# Designing a nanobody against a DUF2764 domain-containing protein

The target was a DUF2764 domain-containing protein from Omnitrophica bacterium.

Target sequence: MDKYYYFVAQLPALEFGQNTYITREYFLSQAQTWLGRRDFSLLLEADINNFSFGETKKALKEYREFEFNLRKGISLLRKPAGHAASEGKTDFLKQVVTQGSPLDIEKRLLEIRWKFIEEKEAGHYFDLEFLILYFLKLQILEVLFTFNKEKGTVVFDKFCEISIGVNI

Starting nanobody, numbered sequentially like the target: EVQLVESGGGLVQPGGSLRLSCAASGYTYSILVEGWYRQAPGKGREFVAAIVSYELTLYADSVKGRFTISRDNSKNTVYLQMNSLRAEDTAVYYCAAEDTDFLLLLYWGQGTQVTVSS

Predicted complex (target, then binder):
Amino acid sequence: MDKYYYFVAQLPALEFGQNTYITREYFLSQAQTWLGRRDFSLLLEADINNFSFGETKKALKEYREFEFNLRKGISLLRKPAGHAASEGKTDFLKQVVTQGSPLDIEKRLLEIRWKFIEEKEAGHYFDLEFLILYFLKLQILEVLFTFNKEKGTVVFDKFCEISIGVNI
Amino acid sequence: EVQLVESGGGLVQPGGSLRLSCAASGYTYSILVEGWYRQAPGKGREFVAAIVSYELTLYADSVKGRFTISRDNSKNTVYLQMNSLRAEDTAVYYCAAEDTDFLLLLYWGQGTQVTVSS
């Protein structure tokens, strides 16, 4: 059910690799205003690093399964010779995690997550599941820009960008 | 259950082009990675190209700029457009796919011969 038309209409479109003026804190403060208590609690369960099983929306459950499987697949590629004999069975994933620089690989893994989320957006326009997926994408951007700013005071630079955006 | 059927191989002159197709059936879930490997006589299997999550492409260095992988989601078919073909591209080309489970679900086609010679 499309309960959140007005809230969603105010959100900027997110693009992979582009900085955004919307912060996690701003998004959640706005979401708390628009969402009922139950829905806001469900939104807070959306975390790109959380695999805990619990009641949640289908889209978040599917993302957690995808994330678990992705990490499991990568872990199996790094196992010692005991299961290294599985060569050829995970060969494409091996290419995904070995081509390019370490930075290229991490960005590619973030982009894979982004594309999976975009696939799950189909059929969700102004509902809670869209907001959950939007929040996951916002978290991917946070990681991406922390990644790109790993030198020096990345957190400080991020806060400075947020302050400039808020003043506008 | 999952079946991959390659087509489009053949004999071509150096500098020519071929398009390989891989029609897939029997998938029940999203495929994470689809792509192509090749094997020349007396050589091991070599990675050629992959498409990840229906959009992200990876290529072996030896084919970058000459080969293009793409997907038609409505036909559940992956294509490999091979341009500027060279004699060293001669091989049996295999389509392969891996679903979202990342464990033991790697599927192979039967292979299609590509021969590049004068």

All structures and binding effects described here were inferred by computation, not observed in experiments.

## Trial 1: L32F + L58E + T100S

Together, L32F + L58E + T100S were predicted to impair binding. In the starting design, CDR1 residue L32 only grazed target F66 and I112, and T100 in CDR3 had no stable partner. L58 in CDR2 rested against target Q95, V96 and R108. The variant could not be placed reliably, so its contacts were unknown. Putting a charge beside the target's nonpolar V96 may have been costly, but no swap was isolated. The start remained the working design.

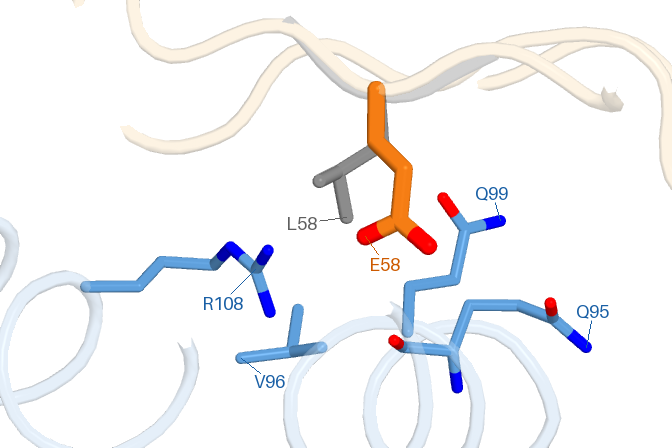
L58E near target Q95, V96, Q99 and R108, with the variant laid onto the earlier pose, the old side chain gray, the new one orange and target residues blue. These views use one predicted model apiece and draw its polar contacts as dashes; the text follows the consensus of the predictions, so the two can differ.

## Trial 2: L32V + Y59Q + F102T

L32V + Y59Q + F102T was expected to hurt, and was dropped. No dependable pose emerged. Binder Y59 in CDR2 had made a backbone hydrogen bond to target Q99, which glutamine could in principle preserve. F102 in CDR3 had lain against target L70 and L93. A small, polar threonine would cover those leucines less well, a possible explanation that could not be separated from the other swaps.

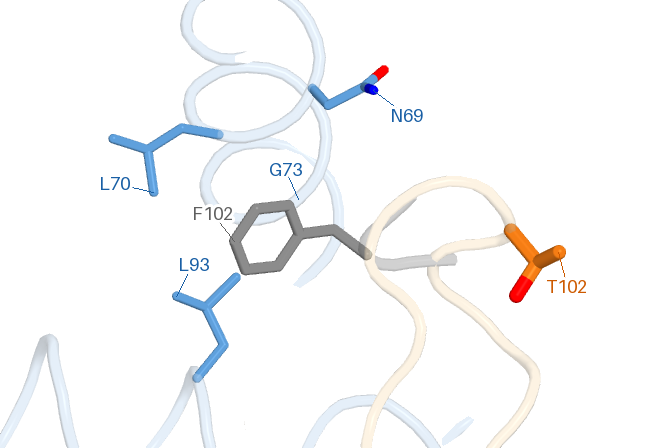
F102T near target N69, L70, G73 and L93, with the variant superimposed on the earlier pose.

## Trial 3: L56Y + L58V

The CDR2 pair L56Y + L58V was predicted to impair binding. Binder L56 had contacted target E111, I112 and K115, while L58 covered the patch around target V96. Tyrosine added bulk and a hydroxyl, and valine shortened the reach at position 58. Either might have spoiled the fit, but the variant's position was too uncertain to tell. Both leucines stayed.

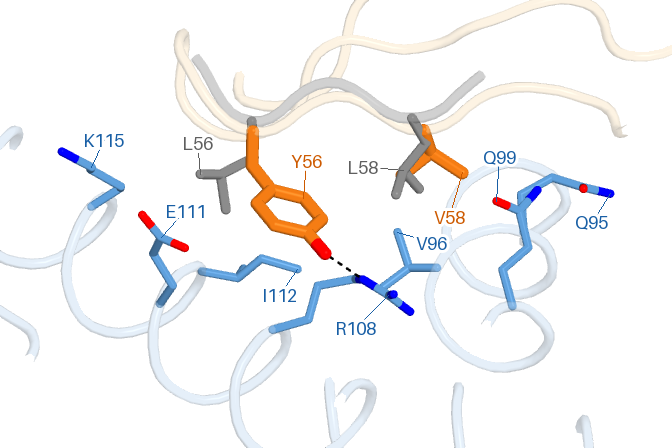
L58V and L56Y with target Q95, V96, Q99, R108, E111, I112 and K115.

## Trial 4: E55Q

E55Q left predicted binding essentially unchanged. Binder E55 in CDR2 had formed a salt bridge with target K115, but also sat near the like charge of target E118. Neutral glutamine lay against K115 and hydrogen-bonded to it. Losing the attraction and relieving the repulsion may have roughly cancelled. The working design kept E55.

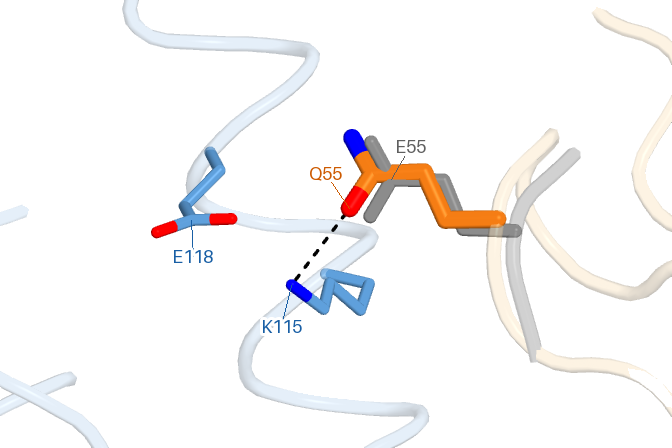
E55Q beside target K115 and E118.

## Trial 5: V33G + T100S

V33G + T100S was predicted to improve binding and became the working design. Binder V33 in CDR1 had pressed against target F92, whereas glycine scarcely reached it. S100 settled against target F66, where threonine had found no lasting contact.

Elsewhere, binder V52 met target V96, E98 met target F92, and D101 made a backbone hydrogen bond to target N69. Binder F102 left target L70 and L93, and L103 left target K72. The smaller side chains may have let the loops reseat around F92, though neither swap could be credited alone.

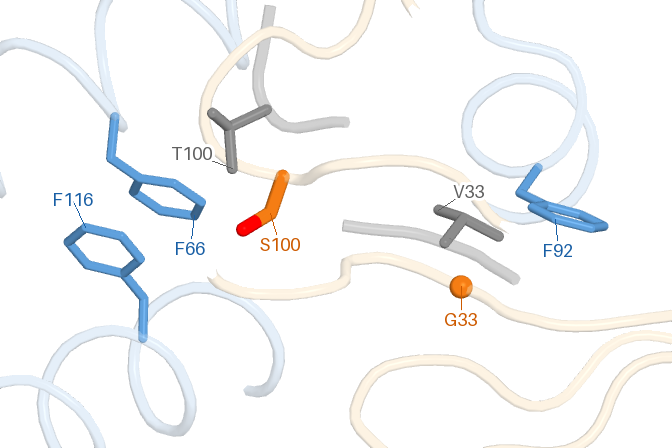
T100S and V33G with target F66, F92 and F116.

## Trial 6: L58F + S100L

L58F + S100L was expected neither to help nor to hurt appreciably. Binder F58 covered the same target residues as leucine now did: Q95, V96, Q99 and R108. L100 retained target F66 and also reached F116. Binder L56 gained target R108, but E55 lost its packing against target K115, and A96 lost target F92. The larger hydrophobic side chains apparently fitted without net benefit, and were not kept.

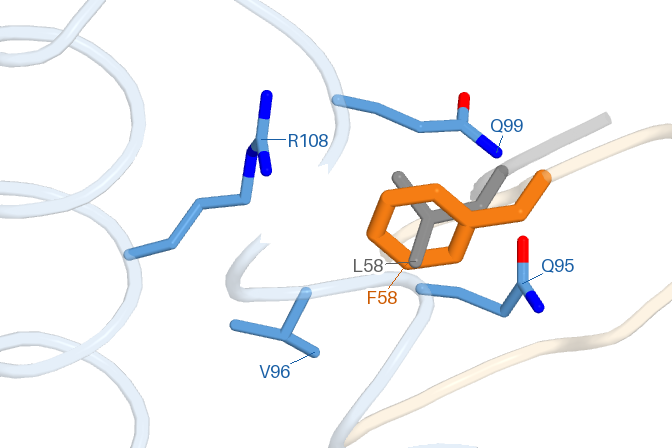
L58F against target Q95, V96, Q99 and R108.

## Trial 7: L58S + A96G

L58S + A96G was predicted to impair binding severely. The variant had no trustworthy pose and was discarded. Both swaps removed nonpolar surface: binder L58 had covered the target's V96 patch, and A96 at the base of CDR3 had touched target F92. Serine and glycine may have left gaps at these neighbouring sites.

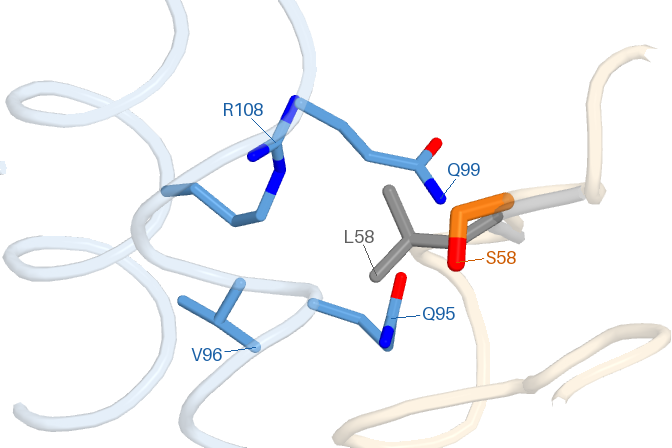
L58S near target Q95, V96, Q99 and R108, with the variant overlaid on the earlier pose.

## Trial 8: L105G

On its own, L105G was expected to help, and it joined the working design. Neither leucine nor glycine at this CDR3 position touched the target consistently. Elsewhere, binder Y54 gained a hydrogen bond to target E119, and F102 came to rest on target N69 and L70. The effect therefore seemed indirect. Glycine permits backbone angles that leucine disfavors, which may have let CDR3 present F102 better.

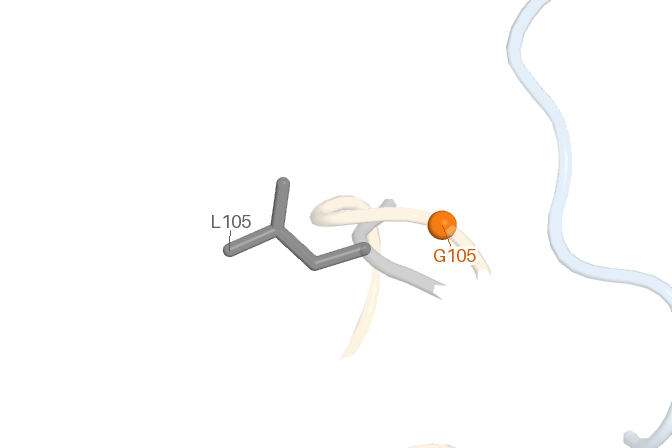
L105G, with no target residue near enough to be drawn.

## Trial 9: Y54D + E55R

Predicted binding held about level with Y54D + E55R. In CDR2, D54 gave up tyrosine's hydrogen bond to target E119 and formed a salt bridge with target K115. Binder E55 had paired with that lysine while lying close to the acidic target E111. R55 instead lay against E111 and formed a salt bridge with it. Better charge matching may have been offset by the lost hydrogen bond. The working design stood.

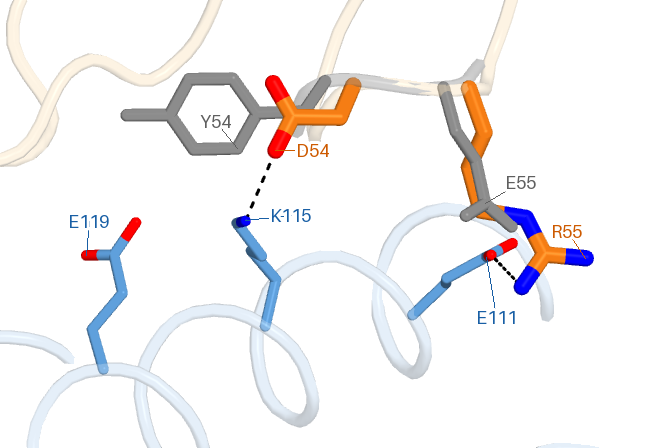
E55R and Y54D with target E111, K115 and E119.

## Trial 10: G35S + L58Y

G35S + L58Y was expected to hurt badly, and was rejected. Binder G35 at the end of CDR1 had lain just within reach of target F92, so even a serine might have crowded that ring. At position 58, phenylalanine had been tolerated, so any harm from tyrosine would more likely have come from its hydroxyl than its ring. Without a reliable pose, these possibilities stayed unresolved.

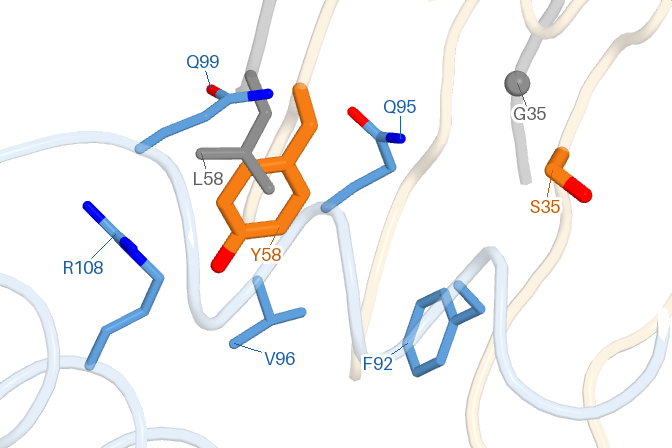
L58Y and G35S with target F92, Q95, V96, Q99 and R108.

## Trial 11: G35Y + L58K

For G35Y + L58K, the prediction was strongly impaired binding, again with no credible placement. Tyrosine put a large ring where binder G35 had left space beside target F92. Lysine replaced the nonpolar L58 with a positive charge near target R108. Crowding and repulsion were both plausible, and neither swap was carried forward.

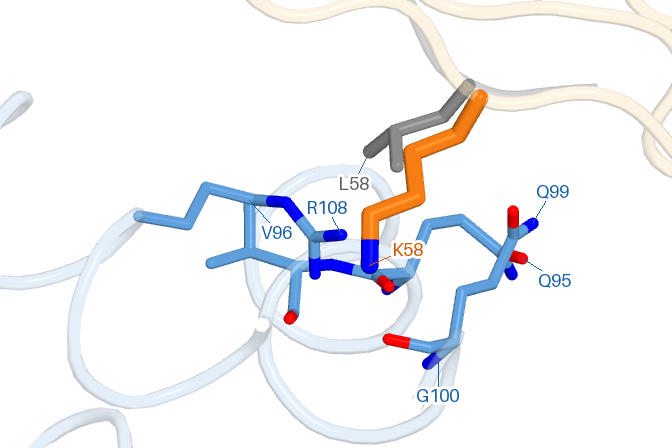
L58K near target Q95, V96, Q99, G100 and R108, with the variant laid onto the earlier pose.

## Trial 12: S53G + E55R + D99T

The combination S53G + E55R + D99T was predicted to impair binding. In CDR2, serine's packing against target K115 gave way to a backbone hydrogen bond from G53. Binder R55 made a backbone hydrogen bond to target E111, with no salt bridge to replace the one E55 had made with K115. CDR3 position 99 had no regular partner before or after.

Binder Y54 also lost its bond to target E119, and L56 lost target E111. Glycine may have loosened CDR2, but the cause was not isolated. The working design was retained.

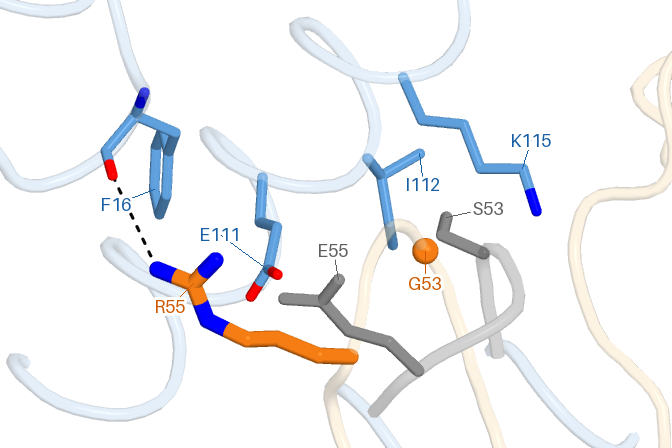
E55R and S53G with target F16, E111, I112 and K115.

## Trial 13: E55R + L56F + L106S

E55R + L56F + L106S was predicted to improve binding, and all three swaps entered the working design. Binder R55 traded glutamate's salt bridge with target K115 for one with E111, removing a like-charge pairing. Where L56 had been touching only target E111, the broader F56 ring spanned R108, E111 and I112.

In CDR3, L106 had rested on target D91 and F92. S106 lay against the target loop at K89 and T90, hydrogen-bonding to the side chain and backbone of T90. In the binder framework, Y37 gained a hydrogen bond to target D91 and W108 met target T90, although CDR2 residue Y54 lost its bond to target E119. A ring against the helix and a hydroxyl against the polar loop both made chemical sense, but their shares of the gain were unknown.

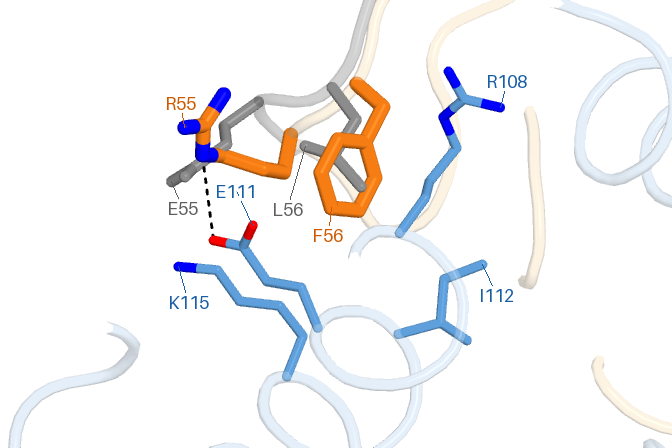
L56F and E55R with target R108, E111, I112 and K115.

## Trial 14: V52I + S53G + Y54D

V52I + S53G + Y54D, all in CDR2, was expected to hurt. I52 touched target V96 and I112, just as valine had. G53 only brushed target E111 and K115, losing serine's closer fit to K115. D54 formed a salt bridge with that lysine, where Y54 had lacked a steady partner.

Binder F56 gained target K107 and F102 made a backbone hydrogen bond to target K89, but Y37 lost packing against target D91, and E98 against T90. The new salt bridge was apparently insufficient, and suspicion again fell on G53. The variant was set aside.

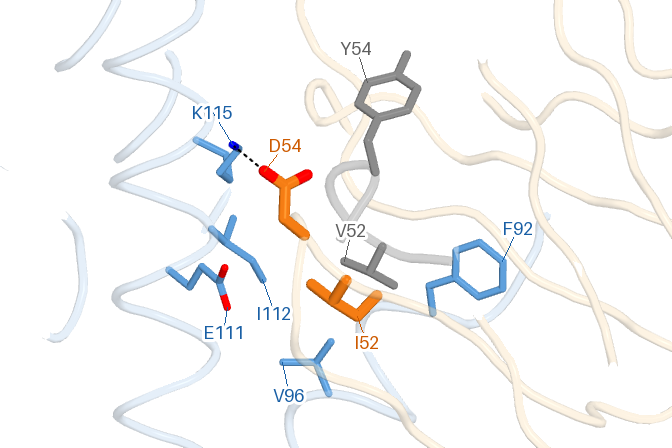
V52I and Y54D with target F92, V96, E111, I112 and K115.

## Trial 15: V52I + E98L

Binding was predicted to be impaired by V52I + E98L, which was not adopted. Binder I52 kept target I112 but lost V96. E98 in CDR3 had hydrogen-bonded to target T90 and the backbone of F92, while leucine merely leaned on F92.

Binder S53, Y54 and F102 gained contacts with target E111, K115 and F66, respectively. However, binder S30 lost its hydrogen bond to target E119, L32 lost target L93, and S106 lost target K89. Removing the glutamate seemed the likelier cause, since a leucine side chain cannot satisfy polar groups.

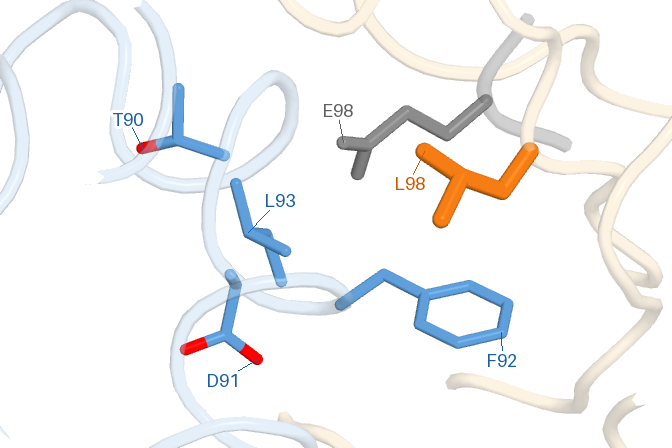
E98L beside target T90, D91, F92 and L93.

## Trial 16: V52I + D99T

V52I + D99T was expected to help and became the working design. Binder I52 kept valine's contacts with target V96 and I112 and extended to F92. T99, like the aspartate before it, had no persistent target contact. Binder E98 gained a hydrogen bond to the backbone of target L93, and F102 reached target F66.

Isoleucine may have filled the hydrophobic patch more fully while threonine adjusted CDR3. Each swap had also appeared in variants that fared worse, so any benefit seemed to depend on the accompanying residues.

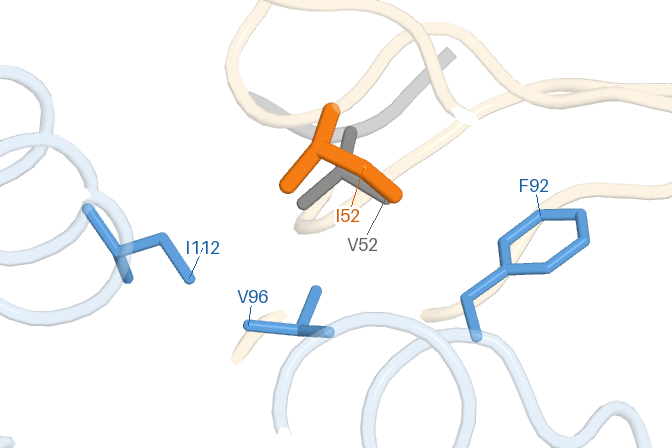
V52I against target F92, V96 and I112.

## Trial 17: G33S

The single swap G33S was predicted to impair binding sharply, so glycine stayed. Serine in CDR1 pressed against target F92, which glycine had only skimmed. Binder A96 also gained target F92, and S100 gained target F116. Yet binder L32 lost target L93, I52 lost F92, and F56 lost V96. Even a small side chain here seemed to displace the surrounding hydrophobic contacts, consistent with the earlier gain when V33 was removed alongside T100S.

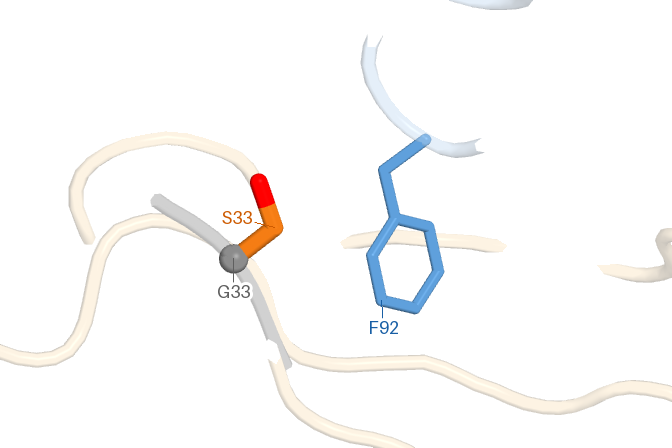
G33S next to target F92.

## The final design

The best design was that of trial 16, carrying V33G + V52I + E55R + L56F + D99T + T100S + L105G + L106S. It was predicted to bind far better than the start, and its interface was modelled with confidence.

Final sequence: EVQLVESGGGLVQPGGSLRLSCAASGYTYSILGEGWYRQAPGKGREFVAAIISYRFTLYADSVKGRFTISRDNSKNTVYLQMNSLRAEDTAVYYCAAETSDFLLGSYWGQGTQVTVSS

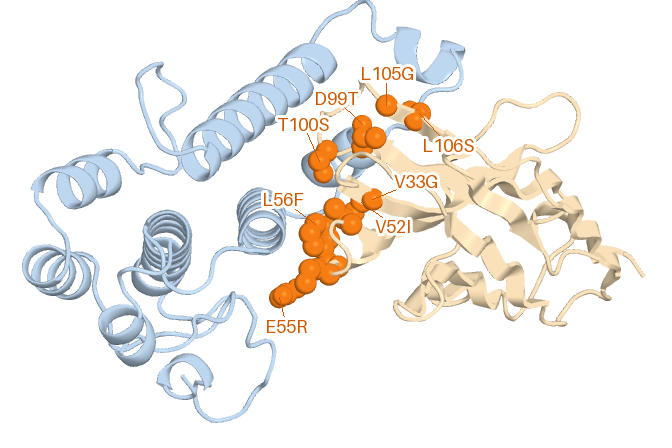
The whole final complex, with the target pale blue, the binder pale orange and side chains that differ from the start as orange spheres.

## What this target wants from a binder

The predictions favored a hydrophobic core around the target's helical F92, L93, V96 and I112. Binder L32, Y37, F47, A50 and I52 surrounded F92, while F56 and L58 covered V96 and R108. Binder F102 spanned target F66, N69, L70, L93 and I112. Position 58 appeared to need a sizeable nonpolar residue, leucine or phenylalanine, although its replacements were never tested alone.

At the edges, the models favored matched polar groups. Binder E98, S106 and Y37 hydrogen-bonded around target T90 and D91, and R55 paired with target E111. Binder S30 bonded to target E119, and the Y59 backbone to target Q99. Added salt bridges did not by themselves guarantee a predicted gain.

The clearest single-swap evidence favored glycine at binder positions 33 and 105, probably for room beside target F92 and for CDR3 flexibility, respectively. The predictions argued against adding a side chain at 33. Less directly, they also argued against enlarging G35, trimming S53 to glycine, making position 58 small, polar or charged, and replacing E98 with a nonpolar residue.